Substitutions in a minibinder against TnpV

The target was the TnpV protein from Lachnospiraceae, possibly a single domain of it.

Target sequence: MDYLKQHRRVTYLNLLTSGRLNSYPADIDRQAQERLERLIEGMKQAQGITERLKAENALEWVGRMNNIRACAREIVNEEIVYMD

Starting binder sequence: SPPNLTPEERAALEALLRARRRLIRKIARPLIRFFRANNGGRVDFPAIEAIIMDVIDRLIERKLGDQSEEIREYARRRLRRYLRRLLREERSQ

The two are predicted to dock like this:
Amino acid sequence: MDYLKQHRRVTYLNLLTSGRLNSYPADIDRQAQERLERLIEGMKQAQGITERLKAENALEWVGRMNNIRACAREIVNEEIVYMD
Amino acid sequence: SPPNLTPEERAALEALLRARRRLIRKIARPLIRFFRANNGGRVDFPAIEAIIMDVIDRLIERKLGDQSEEIREYARRRLRRYLRRLLREERSQ
């Protein structure tokens, strides 16, 4: 346990000096964006949201997409909170 | 069948599973509300199960990625069973 903590401190400092620590938060943000997109696509398919709906009734399509995005953001936020 | 674990390892795994059960409940409620509001009042429970299982799979990779396939699959089966029970209870309400 103490050995792992010390190794994590050394690794942290090496990442900081190499610039890799800055990419680690970016990897988490990228994973969150990919997760959000996957959720949005799954919810679109479950609701039957199609390009035809977008073409025929753009206002309805926008409203449904906004609702989907809001729900997906709530889910991703809960996922992140419970990751730690 | 549960994997062979020390008592300490099993306690840690069970604590993780309890925390993930709480997460499942917190995600399922907004999804059910979303379908009721946006799907003519019908709730597509198979779609909800698929969405939540994708969350579970990513959580297992993140928290248990360094564990054996046996442990990861056991955790997955436990959480899927819980999710299916939860959705059955929500369907009957």

All structures and effects on binding described here were predicted computationally rather than measured.

1. K26M changed Lys26, in the binder's first helix, which lay against target Glu78 and Tyr82 and formed a hydrogen bond with the tyrosine. The substitution was expected to reduce affinity, and the starting design remained the current lead. The variant could not be placed reliably on the target, so its contacts were unknown. Methionine has a similar reach but lacks the charged amino group, which probably mattered beside an acidic side chain and a hydroxyl.

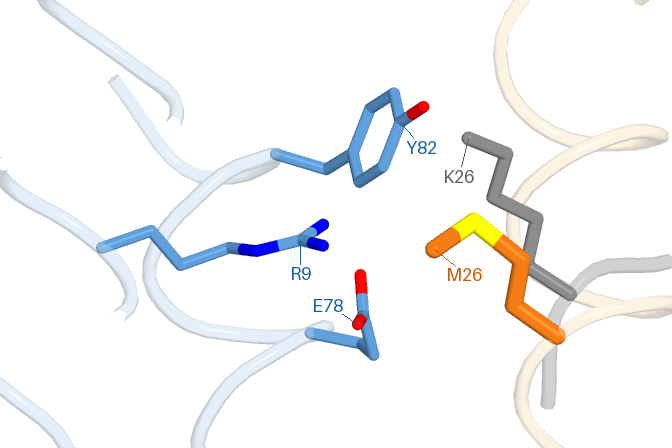
K26M near target Arg9, Glu78 and Tyr82, with the old side chain in gray, the new one in orange and target residues in blue. These views use one predicted model apiece and draw its polar contacts as dashes; the text counts only contacts that most of the models share.

2. D54I replaced Asp54, in the binder's second helix, where it formed salt bridges with target Arg35 and Arg38. Lower affinity was predicted, and the substitution was dropped. The modelled binding arrangement was too uncertain to interpret. Isoleucine cannot pair with arginine, however, and losing the negative charge plausibly left both target residues without a partner.

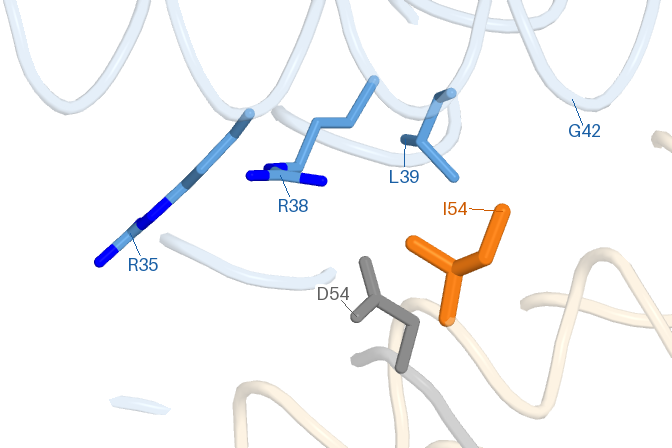
D54I with target Arg35, Arg38, Leu39 and Gly42.

3. P30I altered Pro30, a first-helix residue that rested against target Glu74. This variant was expected to enhance affinity greatly and became the current lead. Ile30 kept the Glu74 contact and also reached target Ile75, while binder Lys26 exchanged its packing against Glu78 for a salt bridge. The larger hydrophobic side chain probably covered Ile75 better. Removing proline, which cannot donate a backbone hydrogen bond, may also have made the helix more regular.

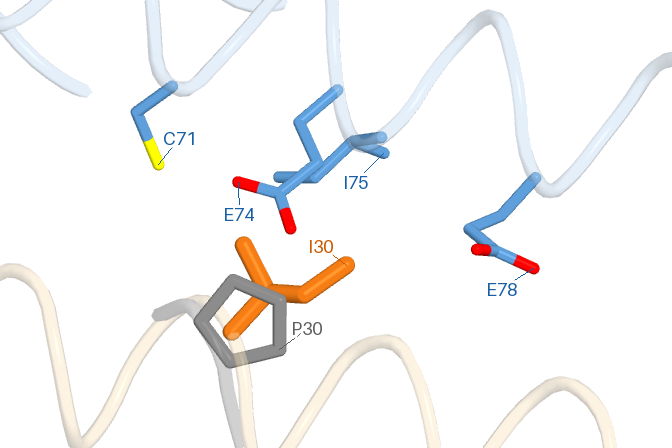
P30I with target Cys71, Glu74, Ile75 and Glu78.

4. R62K exchanged one basic residue for another in the binder's second helix, where Arg62 touched target Met83. Predicted affinity was essentially unchanged, so the P30I design was kept. Lys62 only grazed Met83, but binder Leu59 came into contact with it. That neighboring contact may have compensated for the shorter side chain.

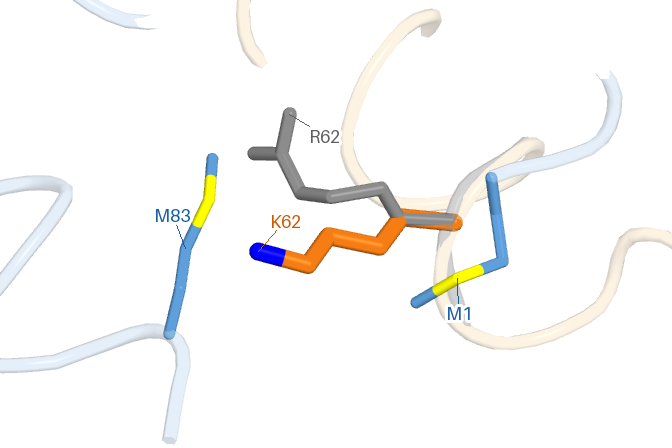
R62K near target Met1 and Met83, with the previous binder overlaid on the new pose.

5. A15E placed an acid at Ala15, a first-helix position with no persistent target contact. No appreciable effect on affinity was expected, and alanine was retained. Glu15 likewise stayed clear of the target, although binder Ala12 gained a contact with target Leu4. The added charge apparently lay too far from the interface to matter.

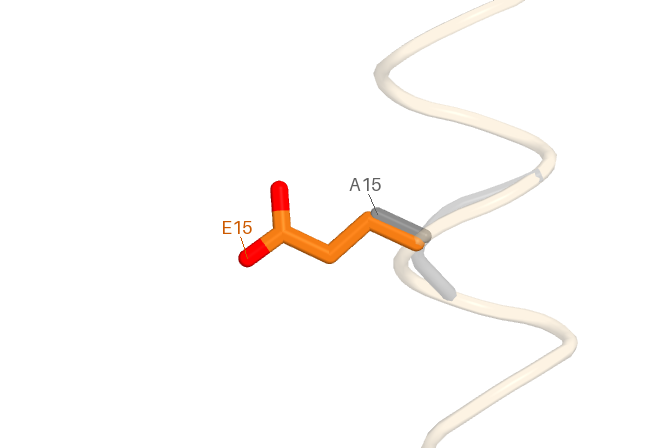
A15E, with the previous binder overlaid on the new pose and no target residue near enough to show.

6. L23F enlarged Leu23 of the binder's first helix, which sat against target Glu78, Glu79 and Tyr82. The variant was predicted to bind about as well as the current lead and was not adopted. Phe23 kept these partners and added Met83. Binder Lys26 and Ile27 gained packing with target Glu78, and Leu59 with Met83, but binder Arg22 lost contact with target Tyr82, and Leu31 with Met43. The site seemed to accept a larger hydrophobic group, with gains and losses roughly cancelling.

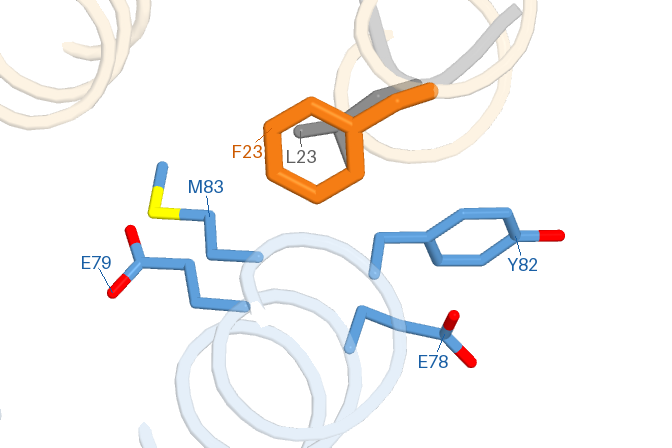
L23F with target Glu78, Glu79, Tyr82 and Met83.

7. L17I substituted an isomer for Leu17, which lay in the binder's first helix without engaging the target consistently. Affinity was expected to stay about the same, and the current lead stood. Ile17 found no target partner either, consistent with a conservative change outside the binding surface.

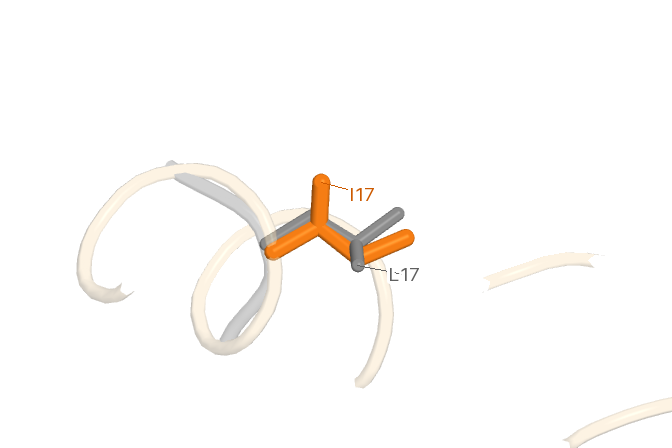
L17I, with the previous binder overlaid on the new pose and no target residue within drawing range.

8. L59K introduced a positive charge at Leu59, a second-helix residue that had no regular partner on the target. The predictions indicated little change in affinity, and leucine was kept. Lys59 formed hydrogen bonds to the backbone of target Glu79 and Tyr82, and binder Lys63 gained a contact with target Asp84. Such bonds at the edge of an interface compete with water, which may explain why they brought no net benefit.

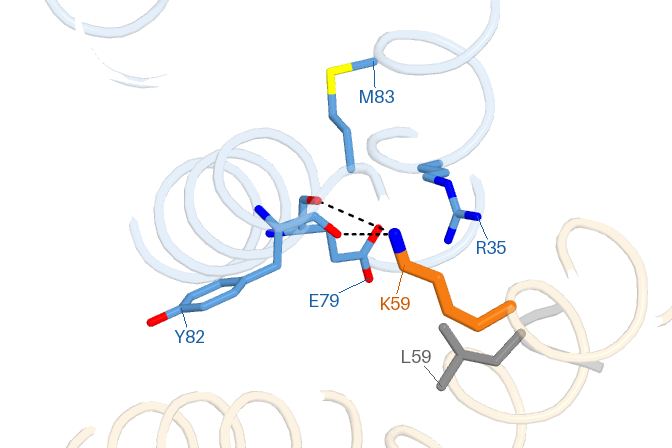
L59K with target Arg35, Glu79, Tyr82 and Met83.

9. I27Y put an aromatic ring in place of Ile27, which met target Ile75 from the binder's first helix. A reduction in affinity was expected, so the substitution was not carried forward. Tyr27 still touched Ile75 and added a hydrogen bond to Glu79, and binder Ile51 gained a contact with target Met43. However, binder Leu23 lost its contact with target Glu78, and binder Arg58 drew away from target Arg35. The bulky ring probably disturbed the surrounding fit by more than its hydrogen bond could repay.

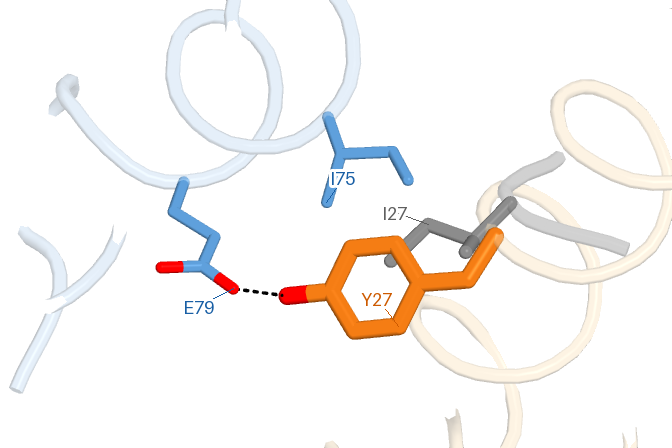
I27Y with target Ile75 and Glu79.

10. R33Y removed the charge of Arg33, a residue of the binder's first helix that formed a salt bridge with target Glu74. This substitution was expected to reduce affinity, and arginine was retained. Tyr33 made no lasting contact with the target. Loss of the ion pair was the likely cause, and a new salt bridge elsewhere, between binder Lys63 and target Asp84, apparently did not make up for it.

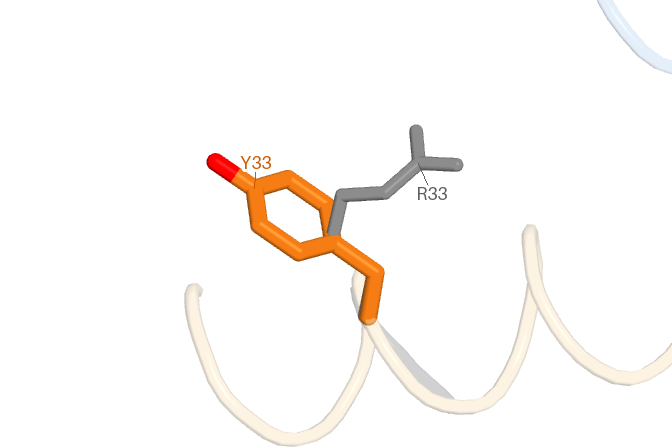
R33Y, with the previous binder overlaid on the new pose and no target residue close enough to appear.

11. D54W placed tryptophan at binder Asp54, the salt-bridge partner of target Arg35 and Arg38. Affinity was expected to fall sharply, and the P30I design remained the current lead. Trp54 lay against target Arg38, Leu39 and Gly42, but the salt bridges were gone. Binder Arg58 also lost contact with target Arg35, as did binder Arg62 with target Met83. Together with D54I, this suggested that hydrophobic surface could not replace a negative charge here, and the bulk of the ring may have added to the penalty.

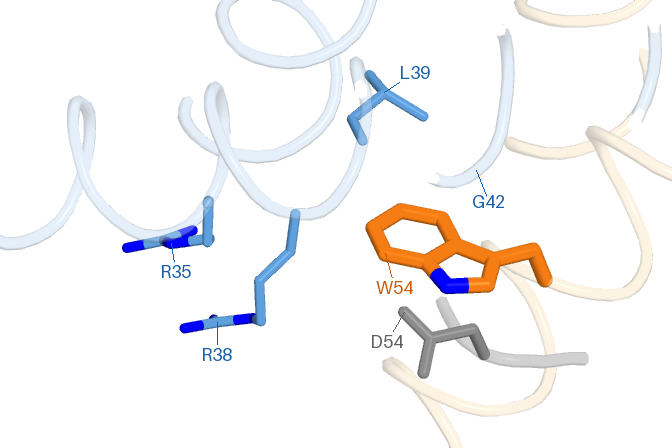
D54W with target Arg35, Arg38, Leu39 and Gly42.

12. K63Q neutralized Lys63, in the binder's second helix, which donated a hydrogen bond to the backbone of target Met83. Computed affinity hardly moved, and the substitution was set aside. The binder settled in a somewhat different position, with Gln63 only brushing target Leu13. The original hydrogen bond, near the target's C-terminal end, therefore appeared dispensable.

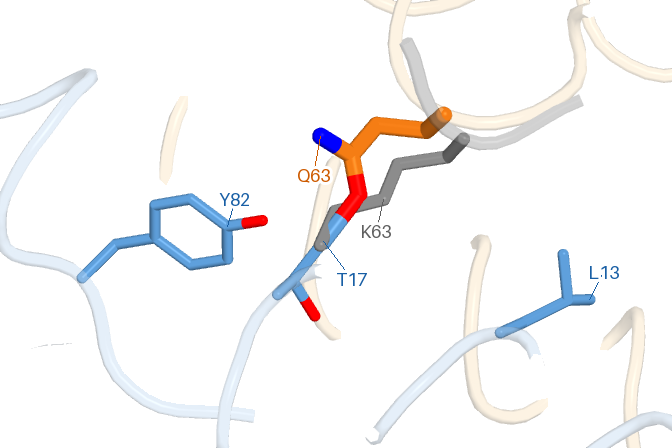
K63Q near target Leu13, Thr17 and Tyr82, with the previous binder overlaid on the new pose.

13. L23H brought a polar ring to binder Leu23, which contacted target Glu78, Glu79 and Tyr82. The variant was expected to bind more weakly than the current lead and was discarded. His23 hydrogen-bonded to Glu78 and still touched Tyr82, but no longer met Glu79. The binder shifted, and its Arg22 lost contact with Tyr82, while its Lys26 and Ile27 gained packing with Glu78 and its Leu59 with Tyr82. Because phenylalanine had been tolerated, polarity was a likelier cause than ring shape.

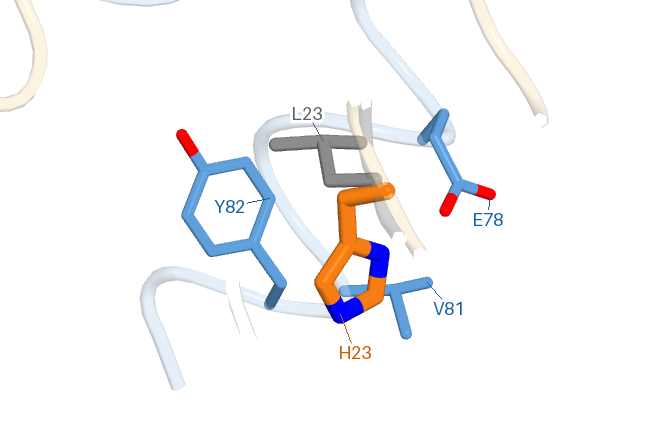
L23H with target Glu78, Val81 and Tyr82, and the previous binder overlaid on the new pose.

14. V55T replaced a methyl group with a hydroxyl at Val55, a second-helix residue in only marginal contact with target Arg35 and Glu79. The substitution was expected to enhance affinity, making P30I+V55T the current lead. Thr55 formed hydrogen bonds with both residues and fitted against Glu79. The binder also moved, and its Ile27 gained a contact with Glu79. Threonine probably suited the site because it kept the shape of valine while offering both charged neighbors a polar partner.

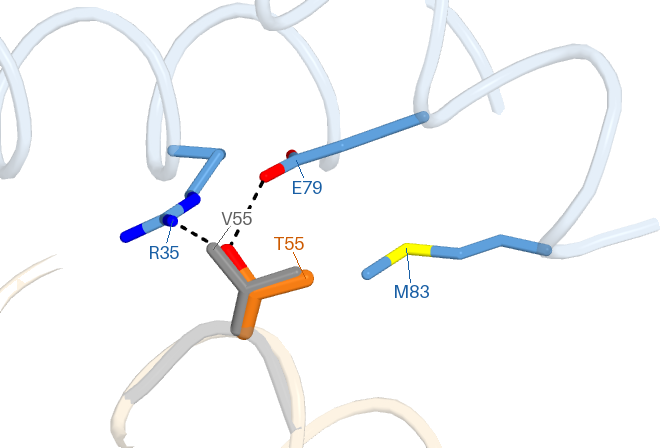
V55T with target Arg35, Glu79 and Met83, and the previous binder overlaid on the new pose.

15. L59M gave a more flexible side chain to binder position 59, where leucine still lacked a consistent target contact. The expected effect on affinity was negligible, and the current lead was unchanged. Met59 did not engage the target reliably either. As with L59K, the identity of this second-helix residue seemed to matter little.

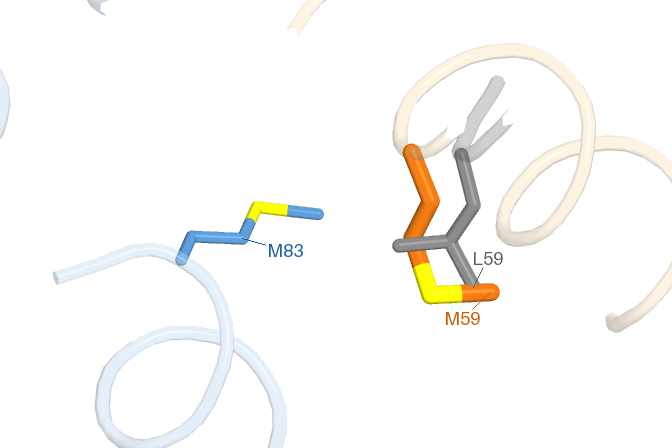
L59M near target Met83.

16. I60V shortened Ile60, in the binder's second helix, which had no sustained contact with the target. The variant was predicted to match the current lead in affinity and was not taken forward. Val60 also stayed off the interface, so removing a methyl group presumably left the binding surface intact.

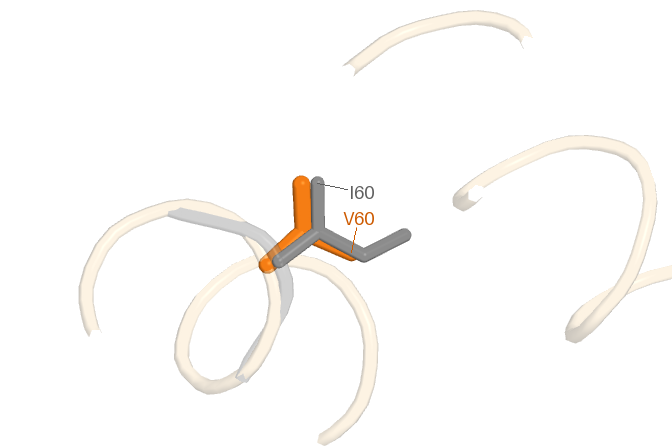
I60V, with no target residue near enough to be drawn.

17. I51V trimmed Ile51, a second-helix residue that lightly touched target Arg35, Leu39 and Met43. Neither a gain nor a loss of affinity was expected, and isoleucine stayed. Val51 sat against Leu39, and its backbone formed a hydrogen bond with Arg35. A backbone bond does not require a particular side chain, and either branched hydrophobic residue appeared adequate here.

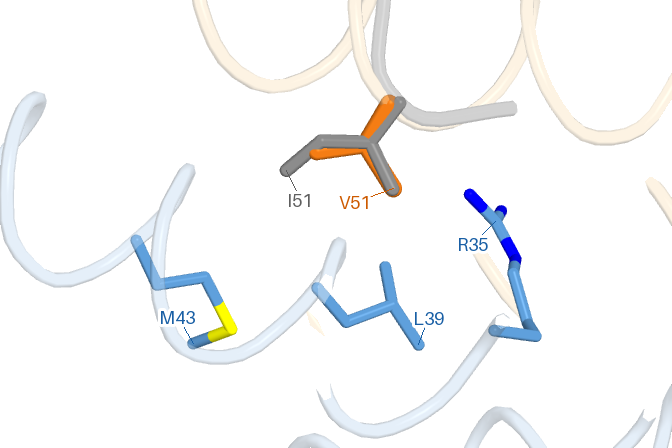
I51V with target Arg35, Leu39 and Met43.

18. A12L enlarged Ala12, near the start of the binder's first helix, which touched target Leu16. Predicted affinity remained about level, so the substitution was not kept. Leu12 contacted target Tyr12 and Leu15 instead. This patch lay outside the main binding site, and exchanging one peripheral contact for others probably contributed little.

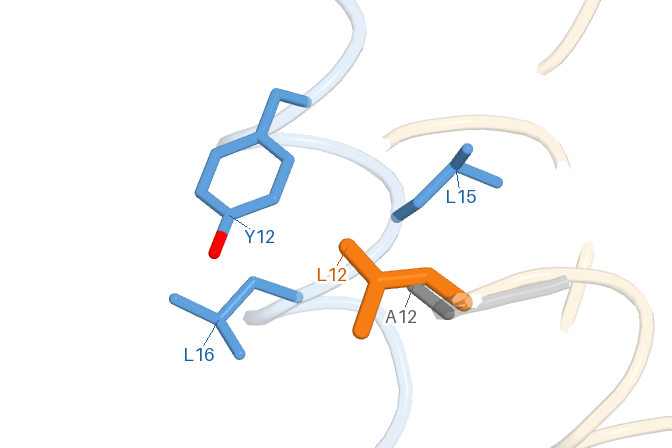
A12L with target Tyr12, Leu15 and Leu16.

19. D54E lengthened binder Asp54 by a methylene group at the site of its salt bridges with target Arg35 and Arg38. Enhanced affinity was expected, and this variant became the current lead. Glu54 preserved the salt bridges and also lay closely against both arginines, while binder Arg58 gained a contact with target Met83. Unlike isoleucine and tryptophan, glutamate retained the negative charge, and its extra reach probably allowed a closer fit.

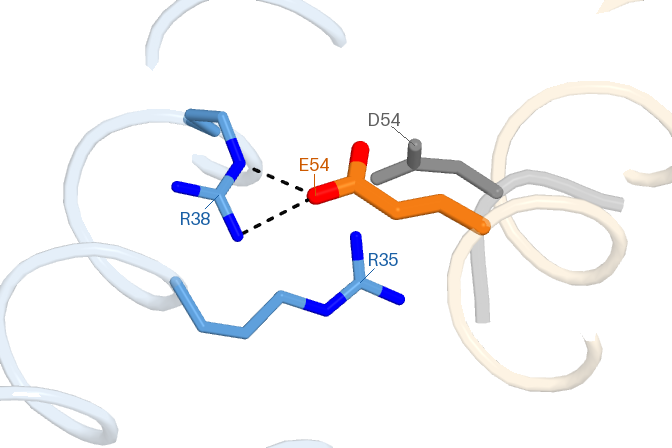
D54E with target Arg35 and Arg38.

The best design overall was P30I+D54E+V55T. Its interface was modelled with confidence, and it was expected to bind much more strongly than the starting design.

Final binder sequence: SPPNLTPEERAALEALLRARRRLIRKIARILIRFFRANNGGRVDFPAIEAIIMETIDRLIERKLGDQSEEIREYARRRLRRYLRRLLREERSQ

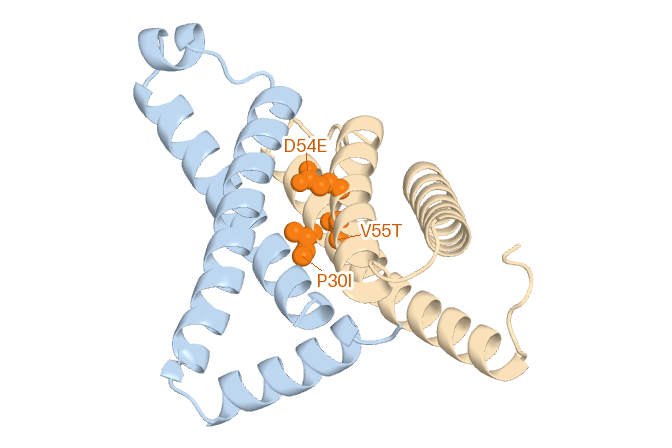
The final complex, with the target in pale blue, the binder in pale orange and the side chains that differ from the start as orange spheres.

The predictions favored a binder whose first helix presented hydrophobic side chains to the target surface around Ile75 and Tyr82. Isoleucine was preferred to proline at binder position 30 and to tyrosine at 27, while position 23 accepted leucine or phenylalanine. Binder Leu31, Phe34 and Phe35 extended this surface over target Met43, Ala46, Ile68 and Cys71, and binder Asn38 hydrogen-bonded to target Gln47 and Asn67, although these positions were never varied.

Around this core, the predictions favored complementary charge and polarity: binder Lys26 and Arg33 opposite target Glu78 and Glu74, an acid at binder position 54, preferably glutamate, opposite target Arg35 and Arg38, and a small hydroxyl-bearing residue at 55 between target Arg35 and Glu79. Binder positions 12, 15, 17, 51, 59, 60, 62 and 63 were indifferent to the substitutions tried. The changes to avoid, as predicted, were loss of charge at binder positions 26, 33 or 54, a polar ring at 23 and a bulky ring at 27, even where these offered new contacts.